Designing a nanobody against Photosystem I P700 chlorophyll a apoprotein A2

Target, from Pseudomonadota, possibly a single domain of the protein: MLFGNNLDAINHDSRANLERIGRVLREAGLDRLRLEGHTDSYGEPDYNRELSVRRANAVAEVLISAGMRPENLEIRGLGMSKPVADNNTPDGRMENRRVAIIVPVE

Starting nanobody (VHH): QWQLVESGGGLVQAGGSLRLSCTASGFDVSLNGVGWYRQTAGNEREWVAFIRVNDYKFYADSVKGRFTISRDNAKNTVYLQMNSLKPEDTAVYYCAAKQNTSGGPTLYWGQGTPVTVSS

Here is the predicted structure of the unmutated complex.
């Protein structure tokens, strides 16, 4: 799930897709999830950690509306600490502005 | 030892308001997710509202715009402000706090407070 620069909002198409993912995961019995928010490297670390939490909660709101229970969702904001792409390019920063949806093993 | 005590339930006419309180002891409501759930006879408990440690608030679709969850850390209390009540809101209301366990997420439950909404 990708986000715009300094944004924590989910557009209409992404919301619909997340709702579908949430229903599929529930139907598969995978209703306990960890949502990890991330930012690119632009900005202050503490601000980015808070933004990453806001992003993860935005995804959580959509999954809850699709029938997931809030107590089954774990939220972690990782800020800029775990990049997956090059922060020195616009495309890489776009890839880093994300929320990972993780099905925990165990 | 954890304890949750609900209060504020009662009988109210449709369109009215009630404020439920959930006072915690043995832990801080600021450090745990806390939610309100409701149950009618013969049914599973239904989630109503949930507040996370960072003050993010979530509501079931059936109560959005009518109910507001809030937290007072100084009083170690979580509230549910219930406005524009309908007969279908009649239930026993429980607060519950999220506990970390090795077996996954679980809830520590209060005793419940009954709410009756008459038409």
């Amino acid at each position: 799930m990708l986000f715009g620069n300094n944004l924590d909002a989910i557009n209409h198409d992404s919301r619909a897709n997340l709702e579908r993912i949430g229903r599929v995961l529930r139907e598969a019995g995978l209703d306990r999830l960890r949502l990890e928010g991330h930012t690119d490297s632009y900005g202050e670390p503490d601000y980015n950690r808070e933004l990453s939490v806001r992003r993860a909660n935005a995804v959580a709101e959509v999954l809850i509306s699709a029938g997931m229970r809030p107590e089954n969702l774990e939220i972690r904001g990782l800020g800029m600490s775990k990049p997956v792409a090059d922060n020195n390019t616009p495309d890489g920063r776009m890839e880093n502005r994300r929320v990972a949806i993780i099905v925990p093993v165990e | 030892q954890w304890q949750l005590v609900e209060s504020g339930g009662g009988l109210v006419q449709a369109g009215g308001s009630l404020r439920l309180s959930c006072t915690a002891s043995g832990f801080d409501v600021s450090l745990n997710g806390v939610g309100w759930y409701r149950q009618t006879a013969g049914n599973e408990r239904e989630w109503v509202a949930f507040i996370r440690v960072n003050d993010y608030k979530f509501y079931a679709d059936s109560v959005k715009g009518r109910f507001t969850i809030s937290r007072d850390n100084a009083k170690n209390t979580v509230y549910l402000q219930m406005n524009s009540l309908k007969p279908e809101d009649t239930a026993v209301y429980y607060c519950a706090a999220k506990q970390n366990t090795s077996g996954g997420p679980t809830l520590y439950w209060g005793q419940g407070t009954p709410v009756t909404v008459s038409s």

Numbering is sequential along each chain and follows no antibody scheme. The target site comprises helical residues V53, N57, A60, E61, I64, P70 and E71, strand residues L73 and I75, and loop residues R32 and R69. The starting binder meets it with its CDR2 and CDR3 loops and part of its framework, where Y37 hydrogen-bonds to target E71, W47 rests against target I64 and P70, and K64 forms a salt bridge with target E61. All structures and binding changes here come from computer prediction, with nothing measured in the lab.

1. Problem: In the binder's CDR2, Y56 lies against target R54 and N57, while K57 has no stable contact. In CDR3, P105 touches target R32. What do Y56F, K57T and P105T do together? Solution: Predicted affinity is lower, and the starting design stays. The variant cannot be placed reliably on the target, so no contacts show which substitution is responsible.

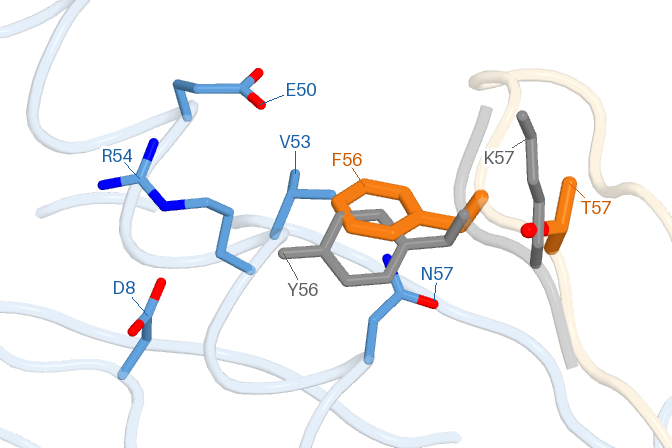
Y56F and K57T near target V53, R54 and N57, with old side chains in gray, new ones in orange and target residues in blue. In every panel, a dashed line is a polar contact in that particular model; the text goes by what most predictions agree on, which may be fewer bonds.

2. Problem: Binder F58, in CDR2, sits against target A60, E61 and I64. How does F58Y fare? Solution: It is predicted to be advantageous and becomes the best design so far. Y58 hydrogen-bonds to target N57 and contacts E61, I64 and P70. Hydrogen bonds also appear between the binder's R45 backbone and target R69, and between binder R52 and the target's P70 backbone. Tyrosine probably helps by keeping the ring while offering a hydroxyl to a polar neighbor.

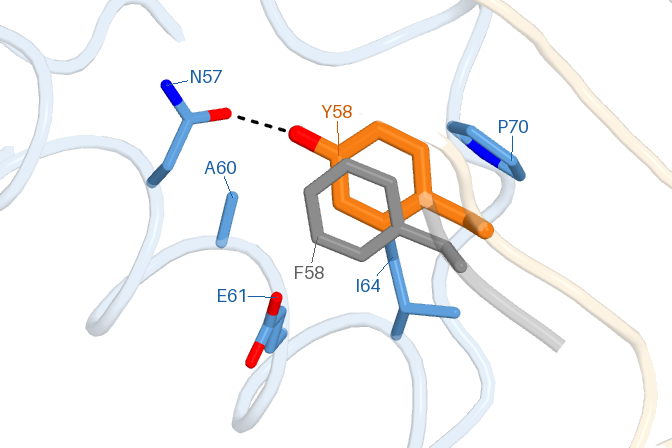
F58Y with target N57, A60, E61, I64 and P70.

3. Problem: In CDR2, N54 grazes target V53 and N57, and Y56 lies against target R54 and N57. N100, in CDR3, has no regular partner. What follows from N54L, Y56F and N100R? Solution: Predicted affinity is higher, and all three carry forward. L54 contacts target V53, F56 covers target V53, R54 and N57, and R100 forms a salt bridge with target E74. Both nonpolar cover for the valine and the new charge pair may contribute, but this trial cannot separate them.

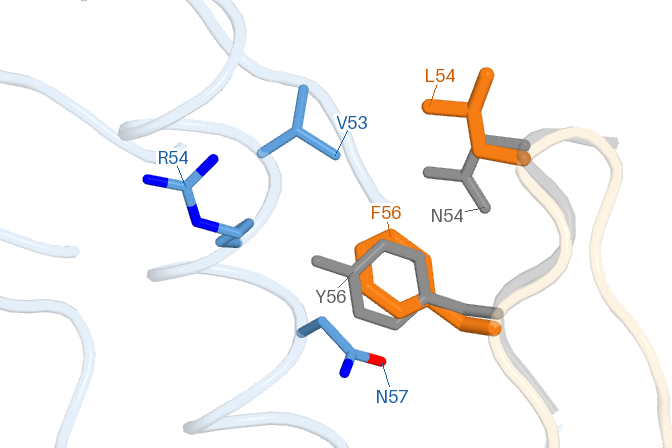
N54L and Y56F beside target V53, R54 and N57.

4. Problem: R52, in CDR2, hydrogen-bonds to the target backbone at P70 and L73 and leans on I75. What is the effect of R52Y? Solution: It is predicted to be severely damaging and is dropped. No dependable binding arrangement emerges. A broad, rigid ring may fit poorly where the flexible arginine approaches the target backbone.

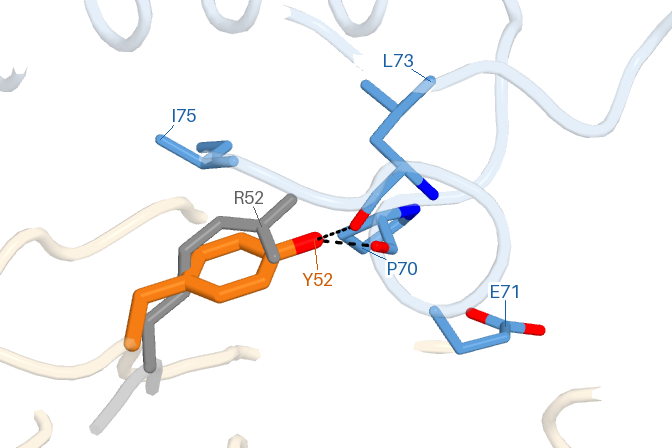
R52Y with target P70, E71, L73 and I75.

5. Problem: Binder F56 covers target V53, R54 and N57. What happens with F56E? Solution: Predicted affinity is much lower, so F56 stays. The complex is too uncertain to read contacts from. Although glutamate could in principle pair with target R54, losing the ring and putting a charge beside target V53 probably costs more.

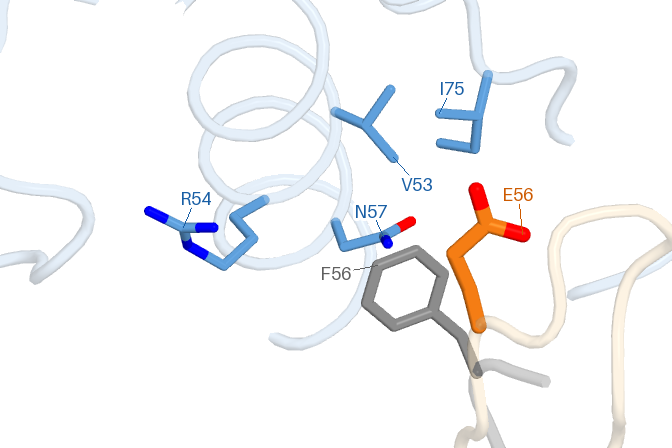
F56E near target V53, R54, N57 and I75.

6. Problem: In CDR3, S102 makes no lasting contact and L107 rests against target E71. How do S102T and L107P perform? Solution: The pair is predicted to be highly damaging and is discarded, with no clear placement on the target. Proline restricts the backbone and could distort CDR3, though its effect is not separated from that of S102T.

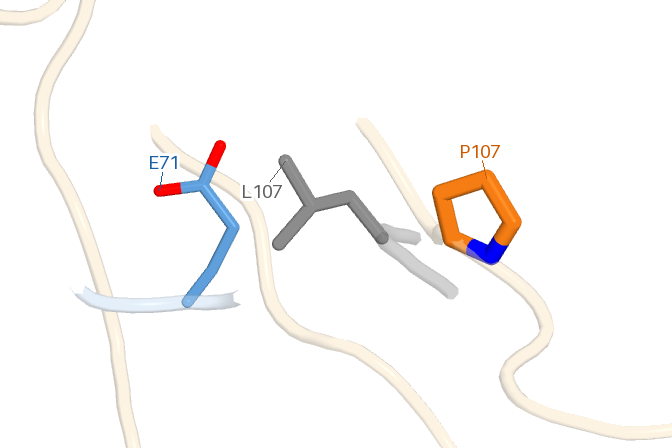
L107P and target E71, with the variant superimposed on the earlier design.

7. Problem: In CDR2, F50 lies on target P70 and E71, and F56 on target V53, R54 and N57. The backbone of binder P105 now hydrogen-bonds to target R32. What comes of F50W, F56T and P105Q? Solution: None is kept, as predicted affinity is far lower. The binding geometry is unresolved. Enlarging one ring while removing another could spoil the fit of CDR2, and replacing proline may loosen CDR3.

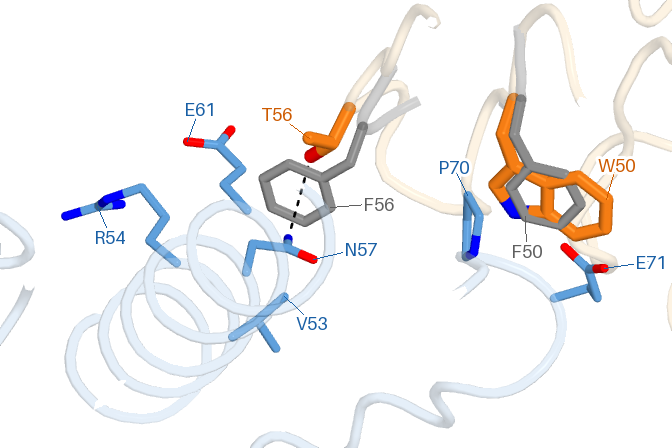
F50W and F56T with target V53, R54, N57, P70 and E71.

8. Problem: Binder Y58 hydrogen-bonds to target N57 and presses against N57, E61, I64 and P70. Binder F56 still covers target V53, R54 and N57, and P105 still bonds to target R32. What do F56N, Y58M and P105W bring? Solution: They are predicted to be very damaging and are set aside. No trustworthy complex results, plausibly because two rings facing the target helix disappear at once, although the bulky tryptophan could also interfere.

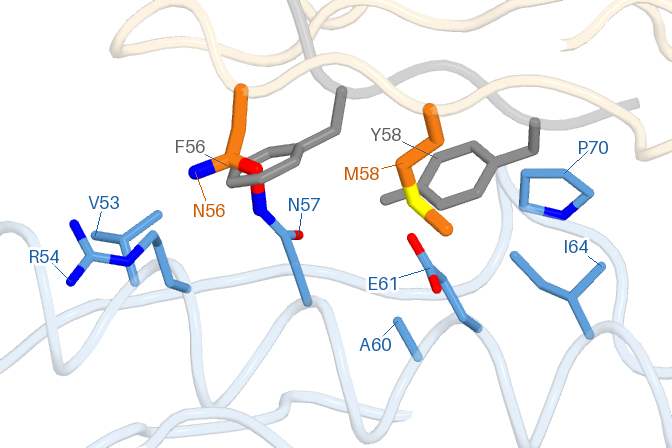
F56N and Y58M beside target V53, R54, N57, E61 and I64.

9. Problem: D28, in CDR1, has no consistent target contact, while binder R52 bonds to the target backbone at P70 and L73 and touches I75. How does the design respond to D28T and R52N? Solution: Predicted affinity is higher, making this the best design so far. T28 also lacks a steady partner, and N52 only brushes target I75. Binder L54 now settles against I75, while F56 loses contact with target R54. The arginine's hydrogen bonds are evidently dispensable here, which suggests that bulk was the trouble with R52Y. A smaller residue may let L54 reach the target strand, but D28T could share the credit.

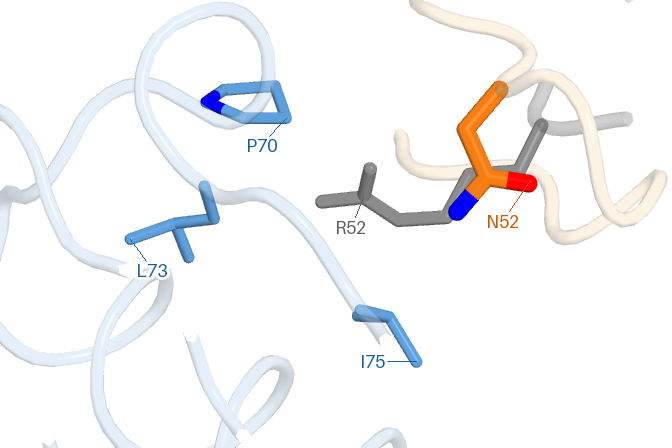
R52N with target P70, L73 and I75.

10. Problem: Binder Y58 hydrogen-bonds to target N57 and contacts E61, I64 and P70, while binder P105 rests on target R32. What about Y58I with P105H? Solution: This combination is predicted to be strongly damaging and is not retained. Its position on the target is uncertain. Isoleucine offers neither a flat ring nor a hydroxyl, a likely cost, though the histidine may matter too.

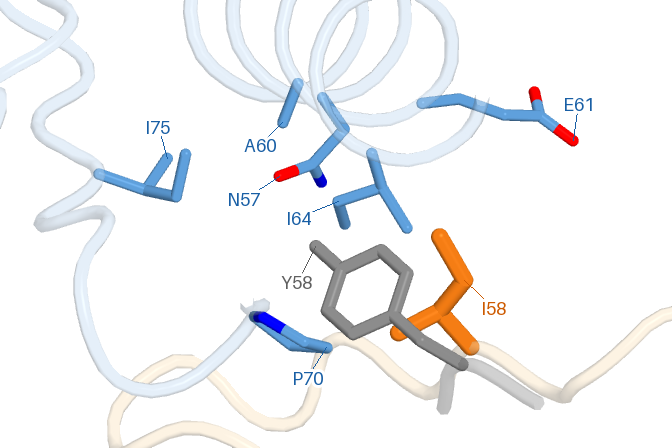
Y58I near target N57, E61, I64 and P70.

11. Problem: Binder F56 touches target V53 and N57, Y58 spans target N57, E61, I64 and P70, and L107 meets target E71. Where do F56P, Y58R and L107T lead? Solution: Predicted affinity is far lower, and the best design so far stands. With no reliable complex to inspect, one guess is that losing both rings and constraining the backbone with proline disrupts the CDR2 surface.

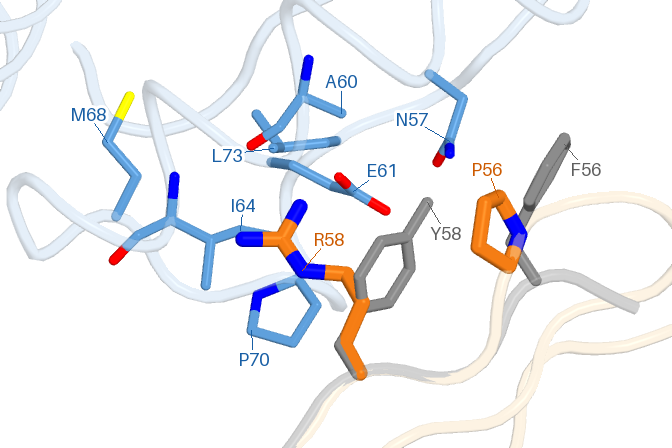
F56P and Y58R, overlaid on the earlier design's pose, with target N57, E61, I64 and P70.

12. Problem: Binder F50 lies against target P70 and E71. What does F50R do? Solution: On its own it is predicted to be severely damaging, so F50 remains. Arginine might seem a natural partner for target E71, yet no convincing binding mode appears. The proline ring and the glutamate's carbon chain probably favor a nonpolar face.

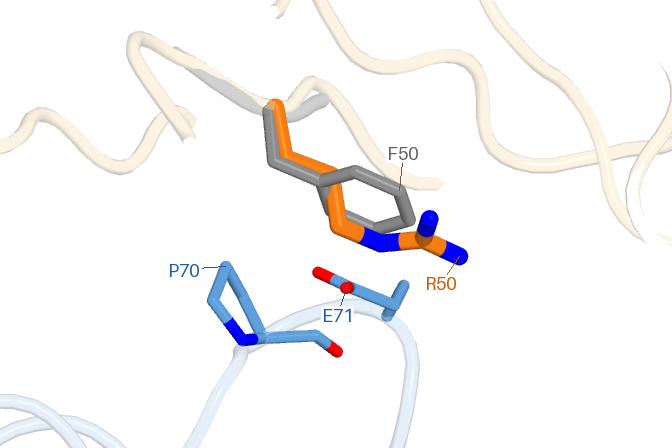
F50R beside target P70 and E71, with the variant placed in the earlier design's pose.

13. Problem: Binder F50 contacts target P70 and E71, Y58 bonds to target N57 beside I64, and L107 touches target E71. What results from F50E, Y58M and L107Y? Solution: Predicted affinity is much lower, and all three are dropped. The new contacts cannot be established. Repulsion between E50 and target E71 is one possible cause, and loss of the Y58 ring and hydroxyl is another.

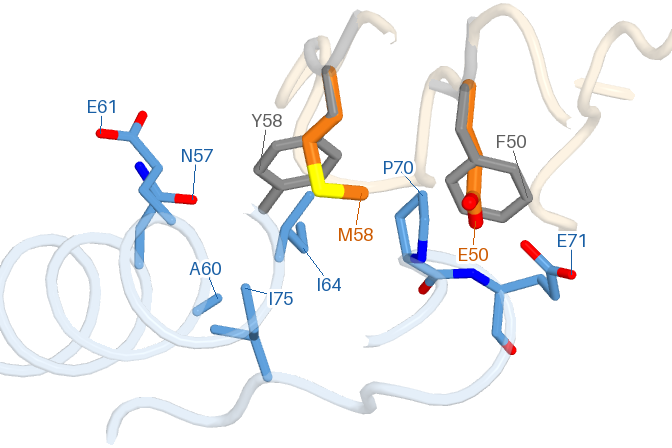
F50E and Y58M, superimposed on the earlier design, with target N57, I64, P70 and E71.

14. Problem: K98, in CDR3, lies against target E71 and hydrogen-bonds to its backbone. Binder F56 touches target V53 and N57, and P105 touches target R32. How do F56Y, K98L and P105T fare? Solution: They are predicted to be tolerated, with about the same affinity, and the best design so far is unchanged. Y56 and T105 keep their predecessors' contacts, and L98 still meets target E71 without the hydrogen bond. Preserved packing seems to suffice here.

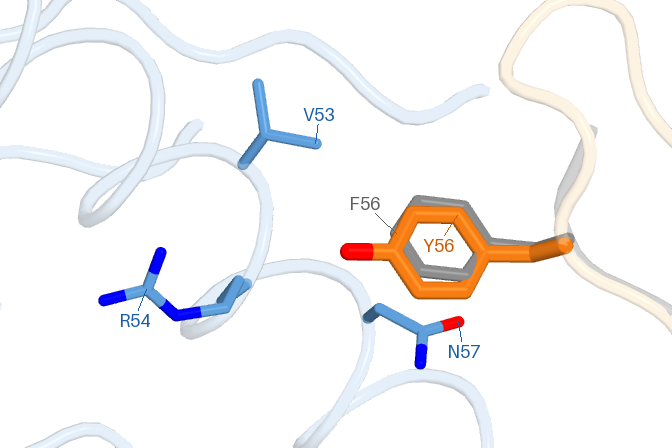
F56Y with target V53, R54 and N57.

15. Problem: Binder F50 rests on target P70 and E71, F56 on target V53 and N57, and L107 on target E71. What is the effect of F50H, F56Y and L107K? Solution: The set is predicted to be highly damaging and is discarded. H50 and Y56 retain the same neighbors, while K107 forms a salt bridge with target E71 but sits near the like charge of target R69. Binder Y37 stops packing against E71, and binder K98 trades its bond to that residue's backbone for one to target N72. Repulsion, disturbed contacts or the more polar ring at position 50 may outweigh the salt bridge.

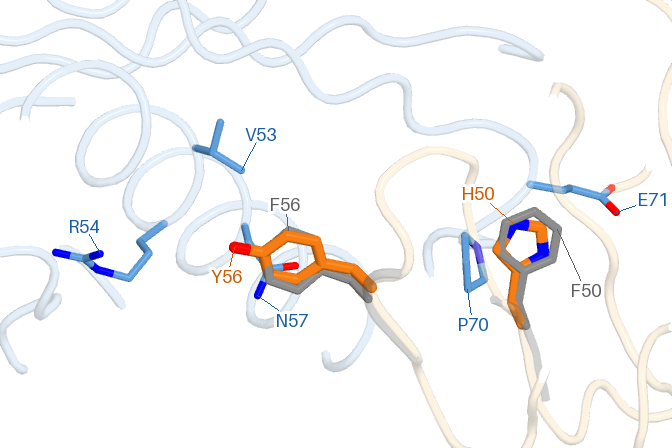
F50H and F56Y near target V53, R54, N57, P70 and E71.

16. Problem: With binder F56 against target V53 and N57, and L107 against target E71, what do F56N and L107R do? Solution: Predicted affinity is far lower, and neither carries forward. The variant has no well-defined placement. Asparagine gives up the aromatic surface, and arginine might be repelled by target R69, but neither effect is isolated.

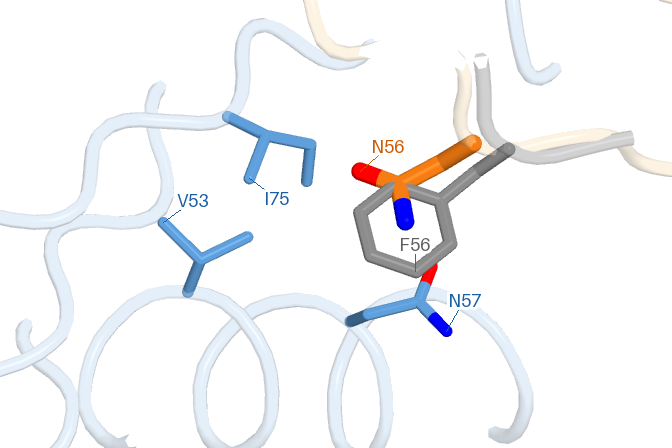
F56N with target V53, N57 and I75.

17. Problem: In CDR2, L54 touches target I75, F56 touches target V53 and N57, and Y58 bonds to target N57 while contacting E61, I64 and P70. What follows from L54I, F56Y and Y58R? Solution: Together they are predicted to be very damaging and are not kept. No credible complex is available to explain why. Y58R is the likeliest cause, since L54I is conservative and F56Y is part of a tolerated set in trial 14.

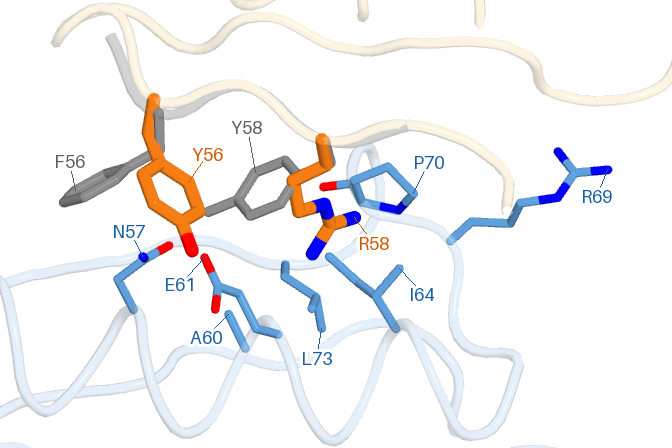
F56Y and Y58R, overlaid on the earlier design's pose, with target N57, E61, I64 and P70.

The best design overall comes from trial 9 and carries D28T, R52N, N54L, Y56F, F58Y and N100R. Its interface is modelled with confidence, and its predicted affinity is much higher than that of the starting design.

Final sequence: QWQLVESGGGLVQAGGSLRLSCTASGFTVSLNGVGWYRQTAGNEREWVAFINVLDFKYYADSVKGRFTISRDNAKNTVYLQMNSLKPEDTAVYYCAAKQRTSGGPTLYWGQGTPVTVSS

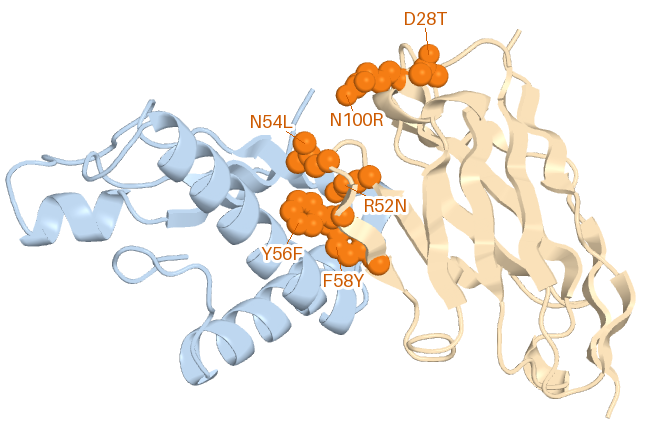
The whole final complex, with the target in pale blue, the binder in pale orange and side chains that differ from the start as orange spheres.

The predictions favor a binder that presents an aromatic CDR2 surface to the target's helices. That means phenylalanine at binder position 50 against target P70 and E71, phenylalanine or tyrosine at 56 against target V53 and N57, and tyrosine at 58 to cover target I64 and hydrogen-bond to N57. A compact asparagine at binder position 52 and a leucine at 54 that reaches target I75 also appear favorable, although each arrives with other substitutions, as do T28 and R100.

Around target E71, the preferred design retains binder Y37, K98 and L107, while binder W47 covers target I64, R69 and P70, and P105 meets target R32. Binder positions 98 and 105 show some latitude, accepting leucine and threonine in a variant that keeps their packing. The predictions argue most directly against arginine at 50, tyrosine at 52 and glutamate at 56. Combined substitutions also caution against removing the ring at 58 or putting proline or a positive charge at 107. Although the site is rich in charged residues, trading a packed nonpolar side chain for a complementary charge is predicted to be damaging in every trial that includes such a swap.